Designing a minibinder for a SpoVT-AbrB domain-containing protein

The target is a SpoVT-AbrB domain-containing protein from a Planctomycetota bacterium.

Target sequence: MLSTHRLSPKNQVTIPRGRALAGSAEVSHLRGLPLMLAKPGTSERFPYVMLLTEPEMQRREQAILNDAGFTGEQKLQAITLLNGRAANMAMDAQNRIVLAQNLIEHLKLSERDVFFVDTNTALQAWNPEHYKRWAGLDEVQPPAIDLDRFLAI

Starting binder: GLSPEKQEKVVQKLIEKTGVSEELARDITEDVAEEVEDDSTAEILQLLFEKLSSEFYDDITATLKLIFNFIDIYLEVKAEQ

Predicted structure:
């Protein structure tokens, strides 16, 4: 599901409940991880935020801890990095969060619109203009859409 | 930072070890050489994680493996005479 929501003056935004949140009986907070995503076929990168439930955050941490390709020190450094970067944002009964200031800065949300992309295991938050550029939706003559790539959310 | 000669050495070693594109290898080497003053592993990791994150693979583990390979190479080359 794709939807645009507006930040209130207090930086509050309603989180769309879709597949990413459907498997969680009670979600009391979201972890927000500031990340970058490359435009397919280019080196151009755009900021987005991965919004995760605690079980999904823990699953990614366990993938690092269980990977034999990391030393013990690297595992500690990686887990420390992830937890230090991930915002913790309480979610209320109306599915609203106060979007953390560092995430607003990361997304460059001067226009105060947040674009949400629901994936199966995470919710993505984007600056709408960055998403349009990442997806090629602002091109005058976009190339023929590769449906497999476009539909791989 | 790091001399242009040593930056080139880091770039070539990173390409050899990881198979990343030359453009990417140069981009991250130049950013680290320009922005990280004290060669702190923690600062390099933080800088490159923000820059590279999981976007290439949608896989945080793969991104971190690239970054740790870079850190090892960068610090080794910088320590050379």
């Amino acid at each position: 599901m794709l939807s645009t929501h507006r930040l209130s003056p207090k930086n509050q935004v309603t989180i769309p409940r879709g597949r990413a949140l459907a498997g969680s009986a009670e979600v009391s907070h979201l972890r927000g991880l500031p990340l970058m995503l490359a435009k397919p076929g280019t080196s151009e990168r755009f900021p987005y935020v991965m919004l995760l439930t605690e079980p999904e955050m823990q699953r990614r941490e366990q993938a690092i801890l269980n990977d034999a390709g990391f030393t013990g020190e690297q595992k500690l450094q990686a887990i420390t990095l992830l937890n230090g970067r991930a915002a913790n944002m309480a979610m209320d009964a109306q599915n609203r969060i106060v979007l953390a200031q560092n995430l607003i800065e990361h997304l460059k949300l001067s226009e105060r619109d947040v674009f949400f992309v629901d994936t199966n295991t995470a919710l993505q938050a984007w600056n709408p203009e960055h998403y349009k550029r990442w997806a090629g939706l602002d091109e005058v003559q976009p190339p023929a859409i590769d449906l497999d790539r476009f539909l791989a959310i | 930072g790091l001399s242009p000669e040593k930056q080139e050495k880091v770039v070539q070693k990173l390409i050899e070890k990881t198979g990343v594109s030359e453009e990417l290898a140069r981009d991250i080497t130049e950013d680290v050489a320009e922005e990280v003053e004290d060669d702190s592993t923690a600062e390099i990791l933080q800088l490159l994680f923000e820059k590279l994150s999981s976007e290439f693979y949608d896989d945080i583990t793969a991104t971190l493996k690239l970054i740790f390979n870079f850190i090892d190479i960068y610090l080794e080359v910088k320590a050379e005479q």

Every structure and every change in binding described here comes from computation, and none has been checked by experiment.

1. E50Q+E55Q is predicted to be neutral, so the starting binder remains the parent. Binder position 50 only grazes target M36 and R85 in either form. Binder E55 lies against target R45 in a salt bridge, which uncharged glutamine cannot keep, suggesting that this ion pair is dispensable.

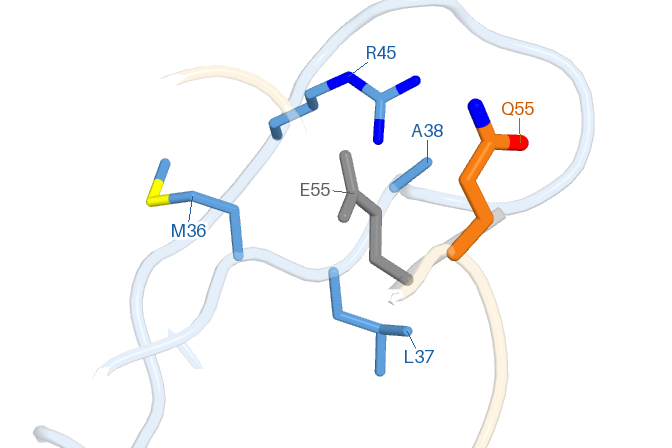
E55Q near target M36, L37, A38 and R45, with the old side chain gray, the new one orange and target residues blue. In every panel, a dashed line is a polar contact in that particular model; some don't hold up in repeat predictions, and the text doesn't count them.

2. F49V+S53L comes out far behind in the prediction. The parent's F49 rests against target L35, L81, L82 and R85, while its S53 meets target L35 and hydrogen-bonds to the M36 backbone. The variant has no reliable modelled placement. Valine may underfill the hydrophobic patch, or leucine may crowd its edge.

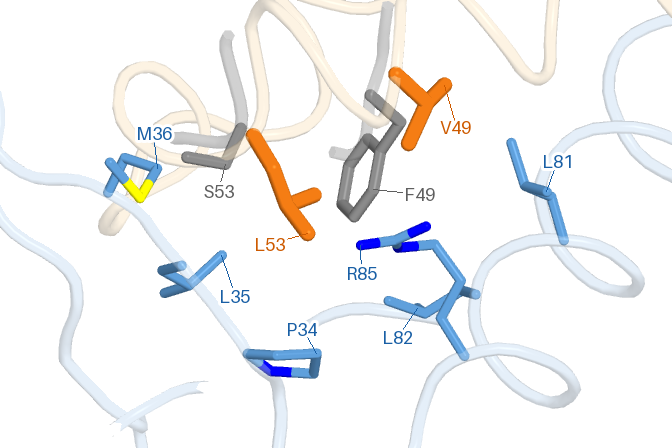
F49V+S53L with target P34, L35, M36, L81, L82 and R85.

3. F56Y+D72L is inferior by the score. Binder position 56 has no consistent contact with either ring, and position 72 only brushes target Q74 before and after. The contacts do not explain the loss.

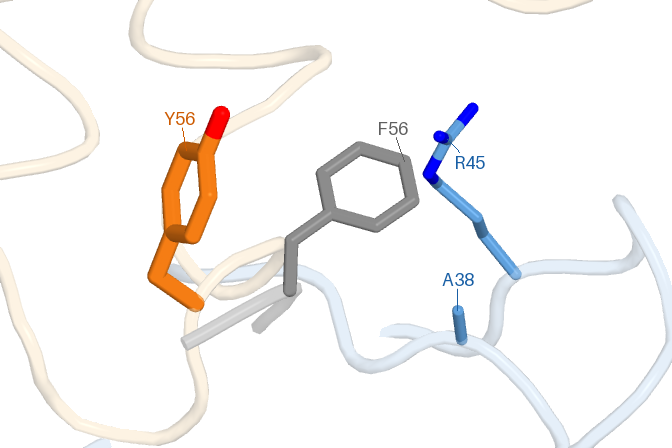
F56Y with target A38 and R45.

4. D58G is expected to be a stronger binder and becomes the parent. This binder loop position goes from skimming target M50 to skimming Y48, M50 and I153. Binder E50 gains a hydrogen bond to target H106, and binder S54 settles against target R45 and pairs backbones with A38, although binder S53 loses its bond to target M36. Glycine's flexibility may let the neighboring helix seat differently.

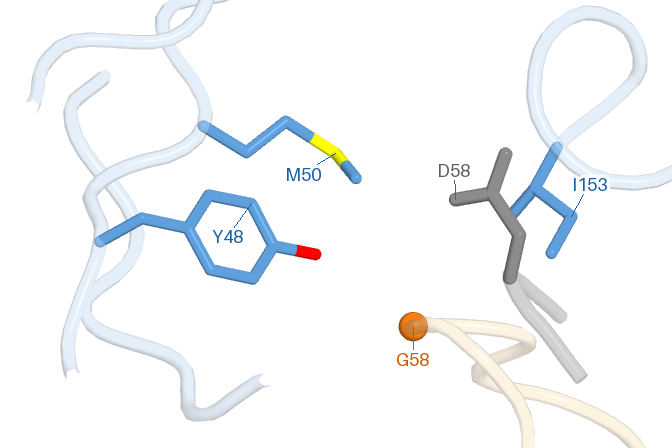
D58G with target Y48, M50 and I153.

5. F49H+E55D is much less likely to bind, by the model. Of the phenylalanine's target partners, histidine keeps only L81, and the shorter aspartate loses the salt bridge to target R45. The new contacts of binder E50 and S54 also vanish. Since variant 1 gave up that bridge harmlessly, the likelier cause is a polar ring among leucines.

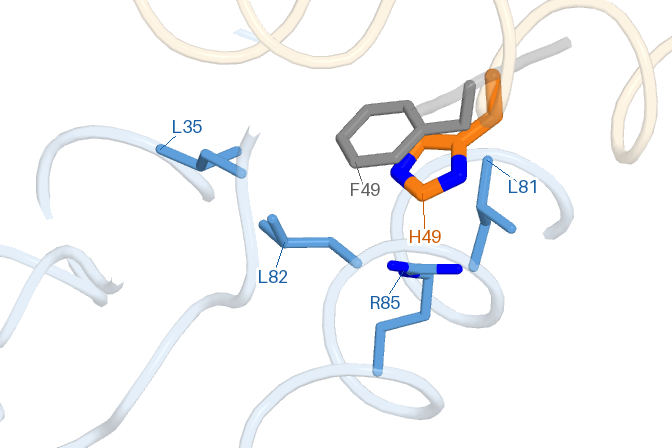
F49H with target L35, L81, L82 and R85.

6. S54G+I60F comes out ahead in the prediction, and both mutations are carried forward. Binder I60 touches target L82, whereas phenylalanine also reaches L33, M50 and R60, apparently filling a largely hydrophobic hollow. Glycine gives up the serine's hydrogen bonds to target A38 and R45, but binder E50 now pairs backbones with target M36, and binder D27 and K51 engage target R45. Either mutation could be responsible.

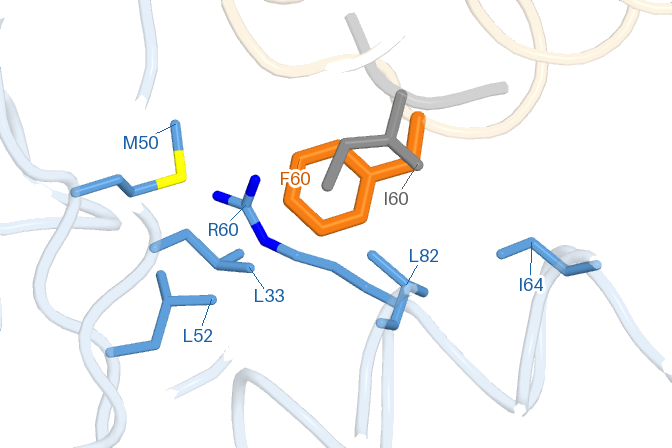
I60F with target L33, M50, L52, R60, I64 and L82.

7. L45E+S53A is predicted to be deleterious. Binder L45 lies along target Q77 and L81; glutamate keeps only L81 and brings a charge to that nonpolar side chain. Alanine at binder position 53 still meets target L35. Binder Q46 also loses target L81, and binder E55 its bridge to R45. The glutamate is a plausible cause, though it is not tested alone.

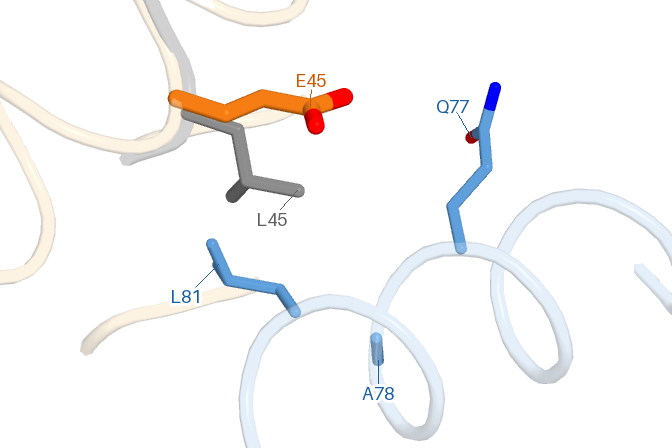
L45E with target Q77, A78 and L81.

8. T41V+F68N is expected to be a weaker binder. Binder position 41 loses only a glancing contact with target Q77. Binder F68 spans target F70, Q74 and Q77, and asparagine replaces all this with a hydrogen bond to Q74. Binder F49 and E50 also slip off target L35, so the polar bond seems a poor trade for the ring.

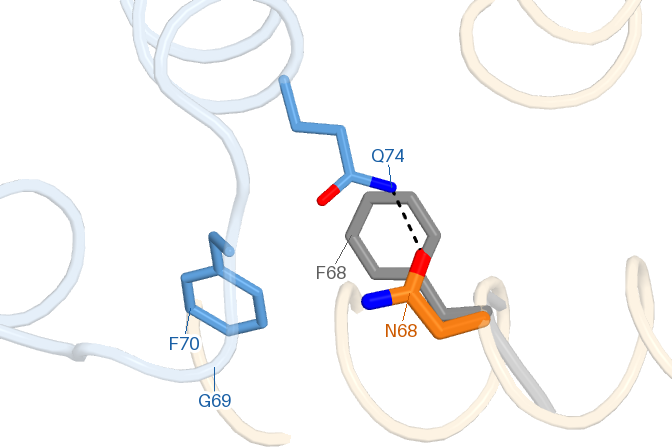
F68N with target G69, F70 and Q74, the old binder superimposed on the new pose.

9. L64F+D72E is level with the parent by the score and is not kept. Phenylalanine retains the binder leucine's contacts with target I64, F70 and A78 and adds L81 and L82, while binder position 72 drifts from target Q74. Elsewhere, binder G54 takes over from E50 in pairing with the target M36 backbone. A ring appears to fit here, but more contact brings no net predicted gain.

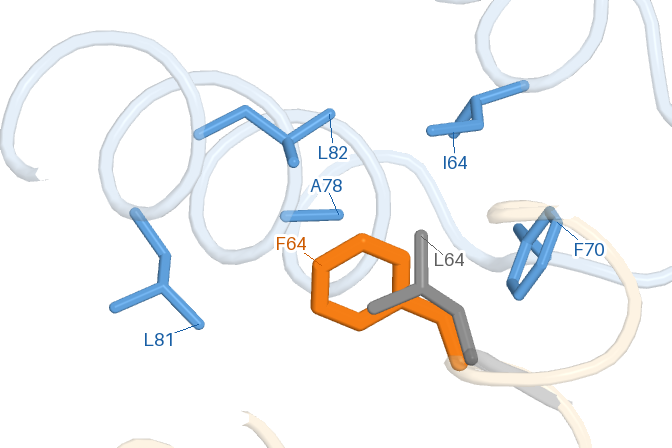
L64F with target I64, F70, A78, L81 and L82.

10. T61A+F68W falls behind in the prediction. Alanine keeps the binder threonine's contact with target F70 but loses D67. Tryptophan holds target F70 and Q74 yet exchanges Q77 for A78, and binder L45 loses Q77 too. The larger ring may disturb the fit along this target helix, although the alanine could also contribute.

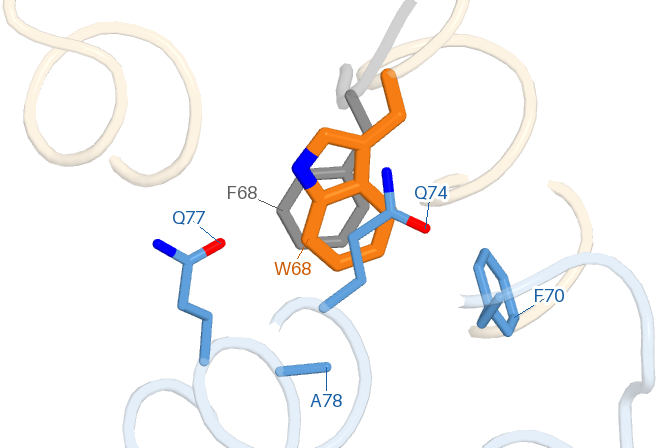
F68W with target F70, Q74, Q77 and A78.

11. D27N+F68L is far less likely to bind, by the model. It removes the charge that binder D27 uses to pair with target R45, along with the ring lying against target F70, Q74 and Q77. The variant cannot be placed dependably, so its contacts cannot tell us which loss matters more.

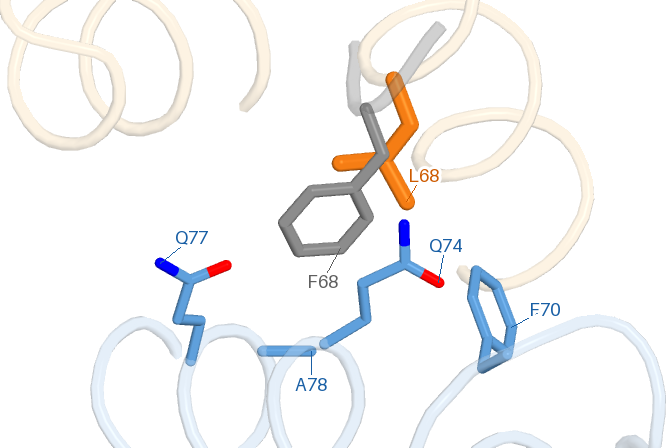
F68L with target F70, Q74, Q77 and A78.

12. K51V+Y57D is superior by the score and becomes the parent. Binder K51 holds a positive charge near target R45; valine stays against R45 and adds M36, probably relieving repulsion while supplying nonpolar contact. Binder Y57 has no consistent partner, and aspartate only brushes target T121. Binder D31 now bridges to target R45 as E55 lets go, and binder F60 reaches target L52. The valine is the more apparent explanation, but the pair is only tested together.

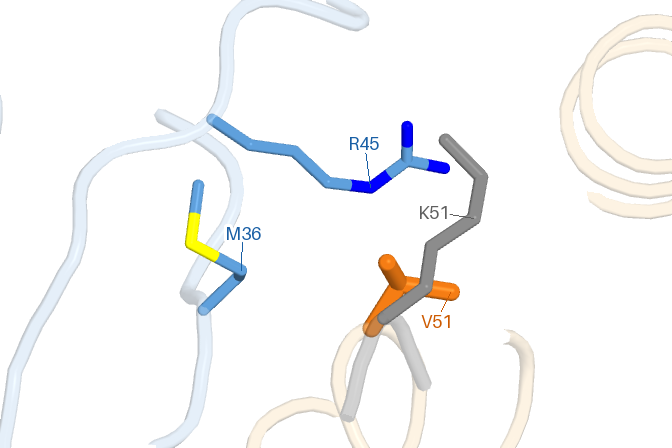
K51V with target M36 and R45.

13. F68M is predicted to be strongly deleterious. Methionine keeps target Q74 but loses F70 and Q77. This single mutation isolates the position: a flexible hydrophobic chain does not substitute for phenylalanine, perhaps because a flat ring better covers the surface beside target F70.

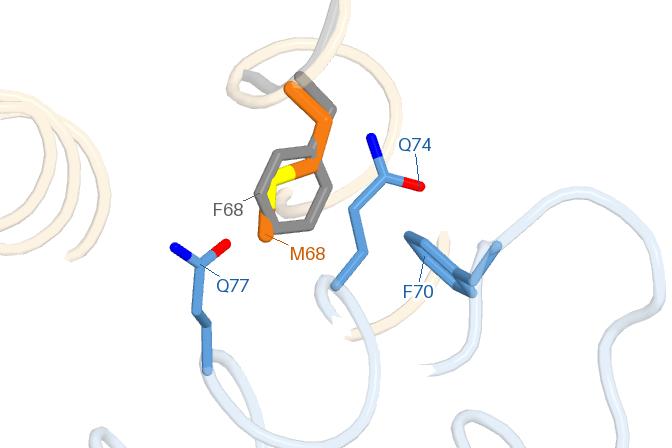
F68M with target F70, Q74 and Q77.

14. S53V+Q81N is more likely to bind, by the model, and is carried forward. Binder position 53 meets target L35 before and after, while the binder's C-terminal residue stays clear of the interface. The partners are unchanged, so they do not account for the gain, though valine should suit a leucine neighbor better than serine does.

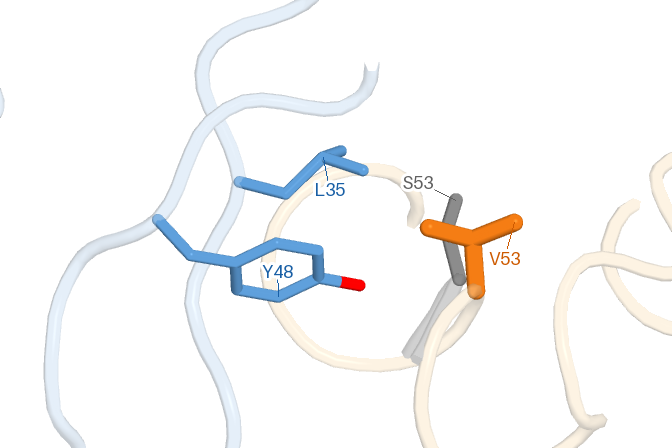
S53V with target L35 and Y48.

15. E50W+F68L is expected to be a much weaker binder. The parent's E50 touches target L35, pairs backbones with M36 and forms a salt bridge with R85. Tryptophan gives up both polar links and spreads over target L33, P34, L35, L81, L82 and R85, while binder F49 loses L35. Leucine at binder position 68 loses target Q77. Given variant 13, removing that ring could itself explain the drop.

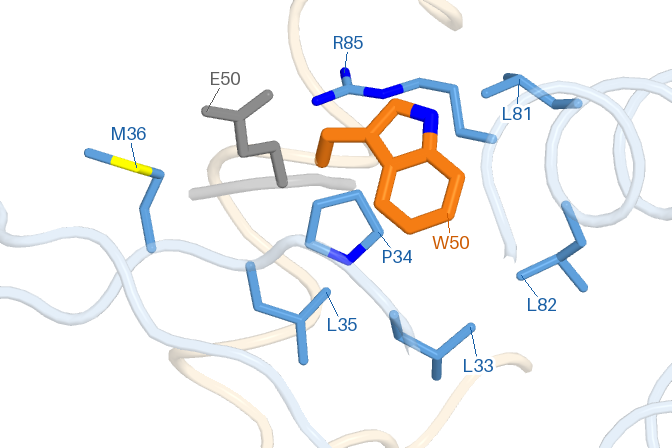
E50W with target L33, P34, L35, M36, L81, L82 and R85.

16. E50W+F60V is far inferior by the score. Tryptophan takes the same target partners, and binder F49 again loses L35, suggesting competition for that patch. Valine at binder position 60 touches only target R60 and I64, abandoning L33, M50, L52 and L82. Both displacement and an underfilled hollow may contribute.

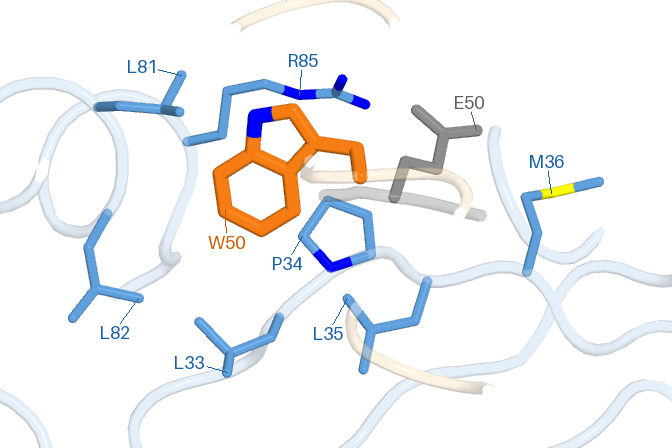
E50W with target L33, P34, L35, M36, L81, L82 and R85.

17. D31H+Q46E comes out about even in the prediction and is not kept. Histidine loses the binder aspartate's salt bridge to target R45. Glutamate preserves the binder glutamine's contacts with target L81 and R85 and adds a bridge to R85. The changes may cancel, or both may matter little.

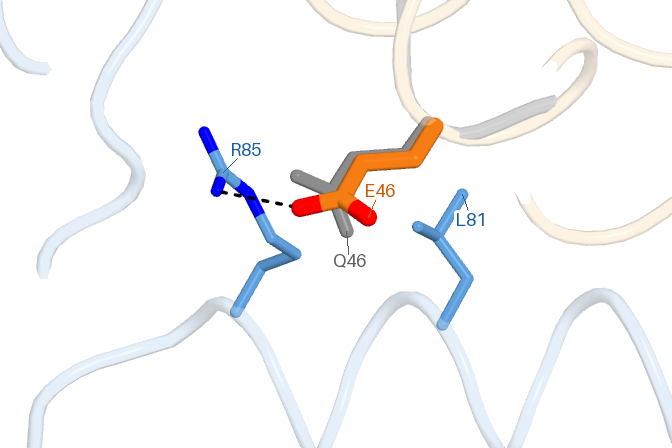
Q46E with target L81 and R85.

The best design overall is variant 14, which carries K51V+S53V+S54G+Y57D+D58G+I60F+Q81N and is predicted to bind far better than the starting binder, with a confidently modelled interface.

Final binder: GLSPEKQEKVVQKLIEKTGVSEELARDITEDVAEEVEDDSTAEILQLLFEVLVGEFDGDFTATLKLIFNFIDIYLEVKAEN

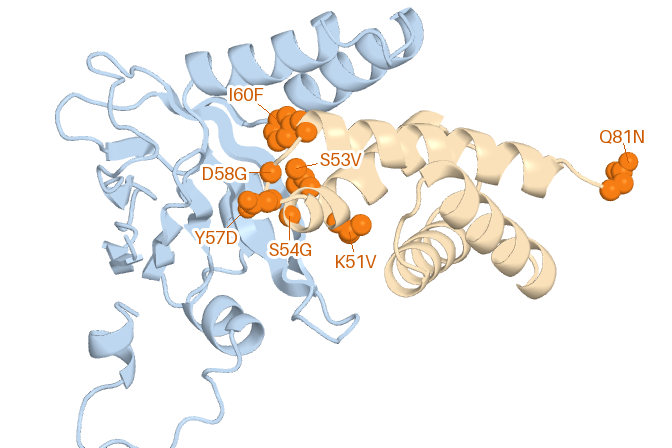
The final complex, with the target pale blue, the binder pale orange and side chains that differ from the start as orange spheres.

The predictions favor a hydrophobic interface built around three binder phenylalanines: F49 against target L35, L81 and L82; F60 among target L33, M50, L52, R60 and L82; and F68 against target F70, Q74 and Q77. The evidence is clearest for F68, where every replacement appears in a losing variant and methionine loses on its own. Binder L45 and L64 add nonpolar contact along the target helix bearing L81, and position 64 appears to tolerate a ring.

Around this core, the model favors glycine at binder position 58 and, with less certain individual credit, glycine at 54 and small nonpolar valines at 51 and 53. Binder D31, E50 and K65 form salt bridges with target R45, R85 and D67, but exchanging or dropping such bridges can be neutral. The predictions argue against shrinking the phenylalanines or making the core polar, and more tentatively against tryptophan at binder positions 50 and 68 or a positive charge beside target R45.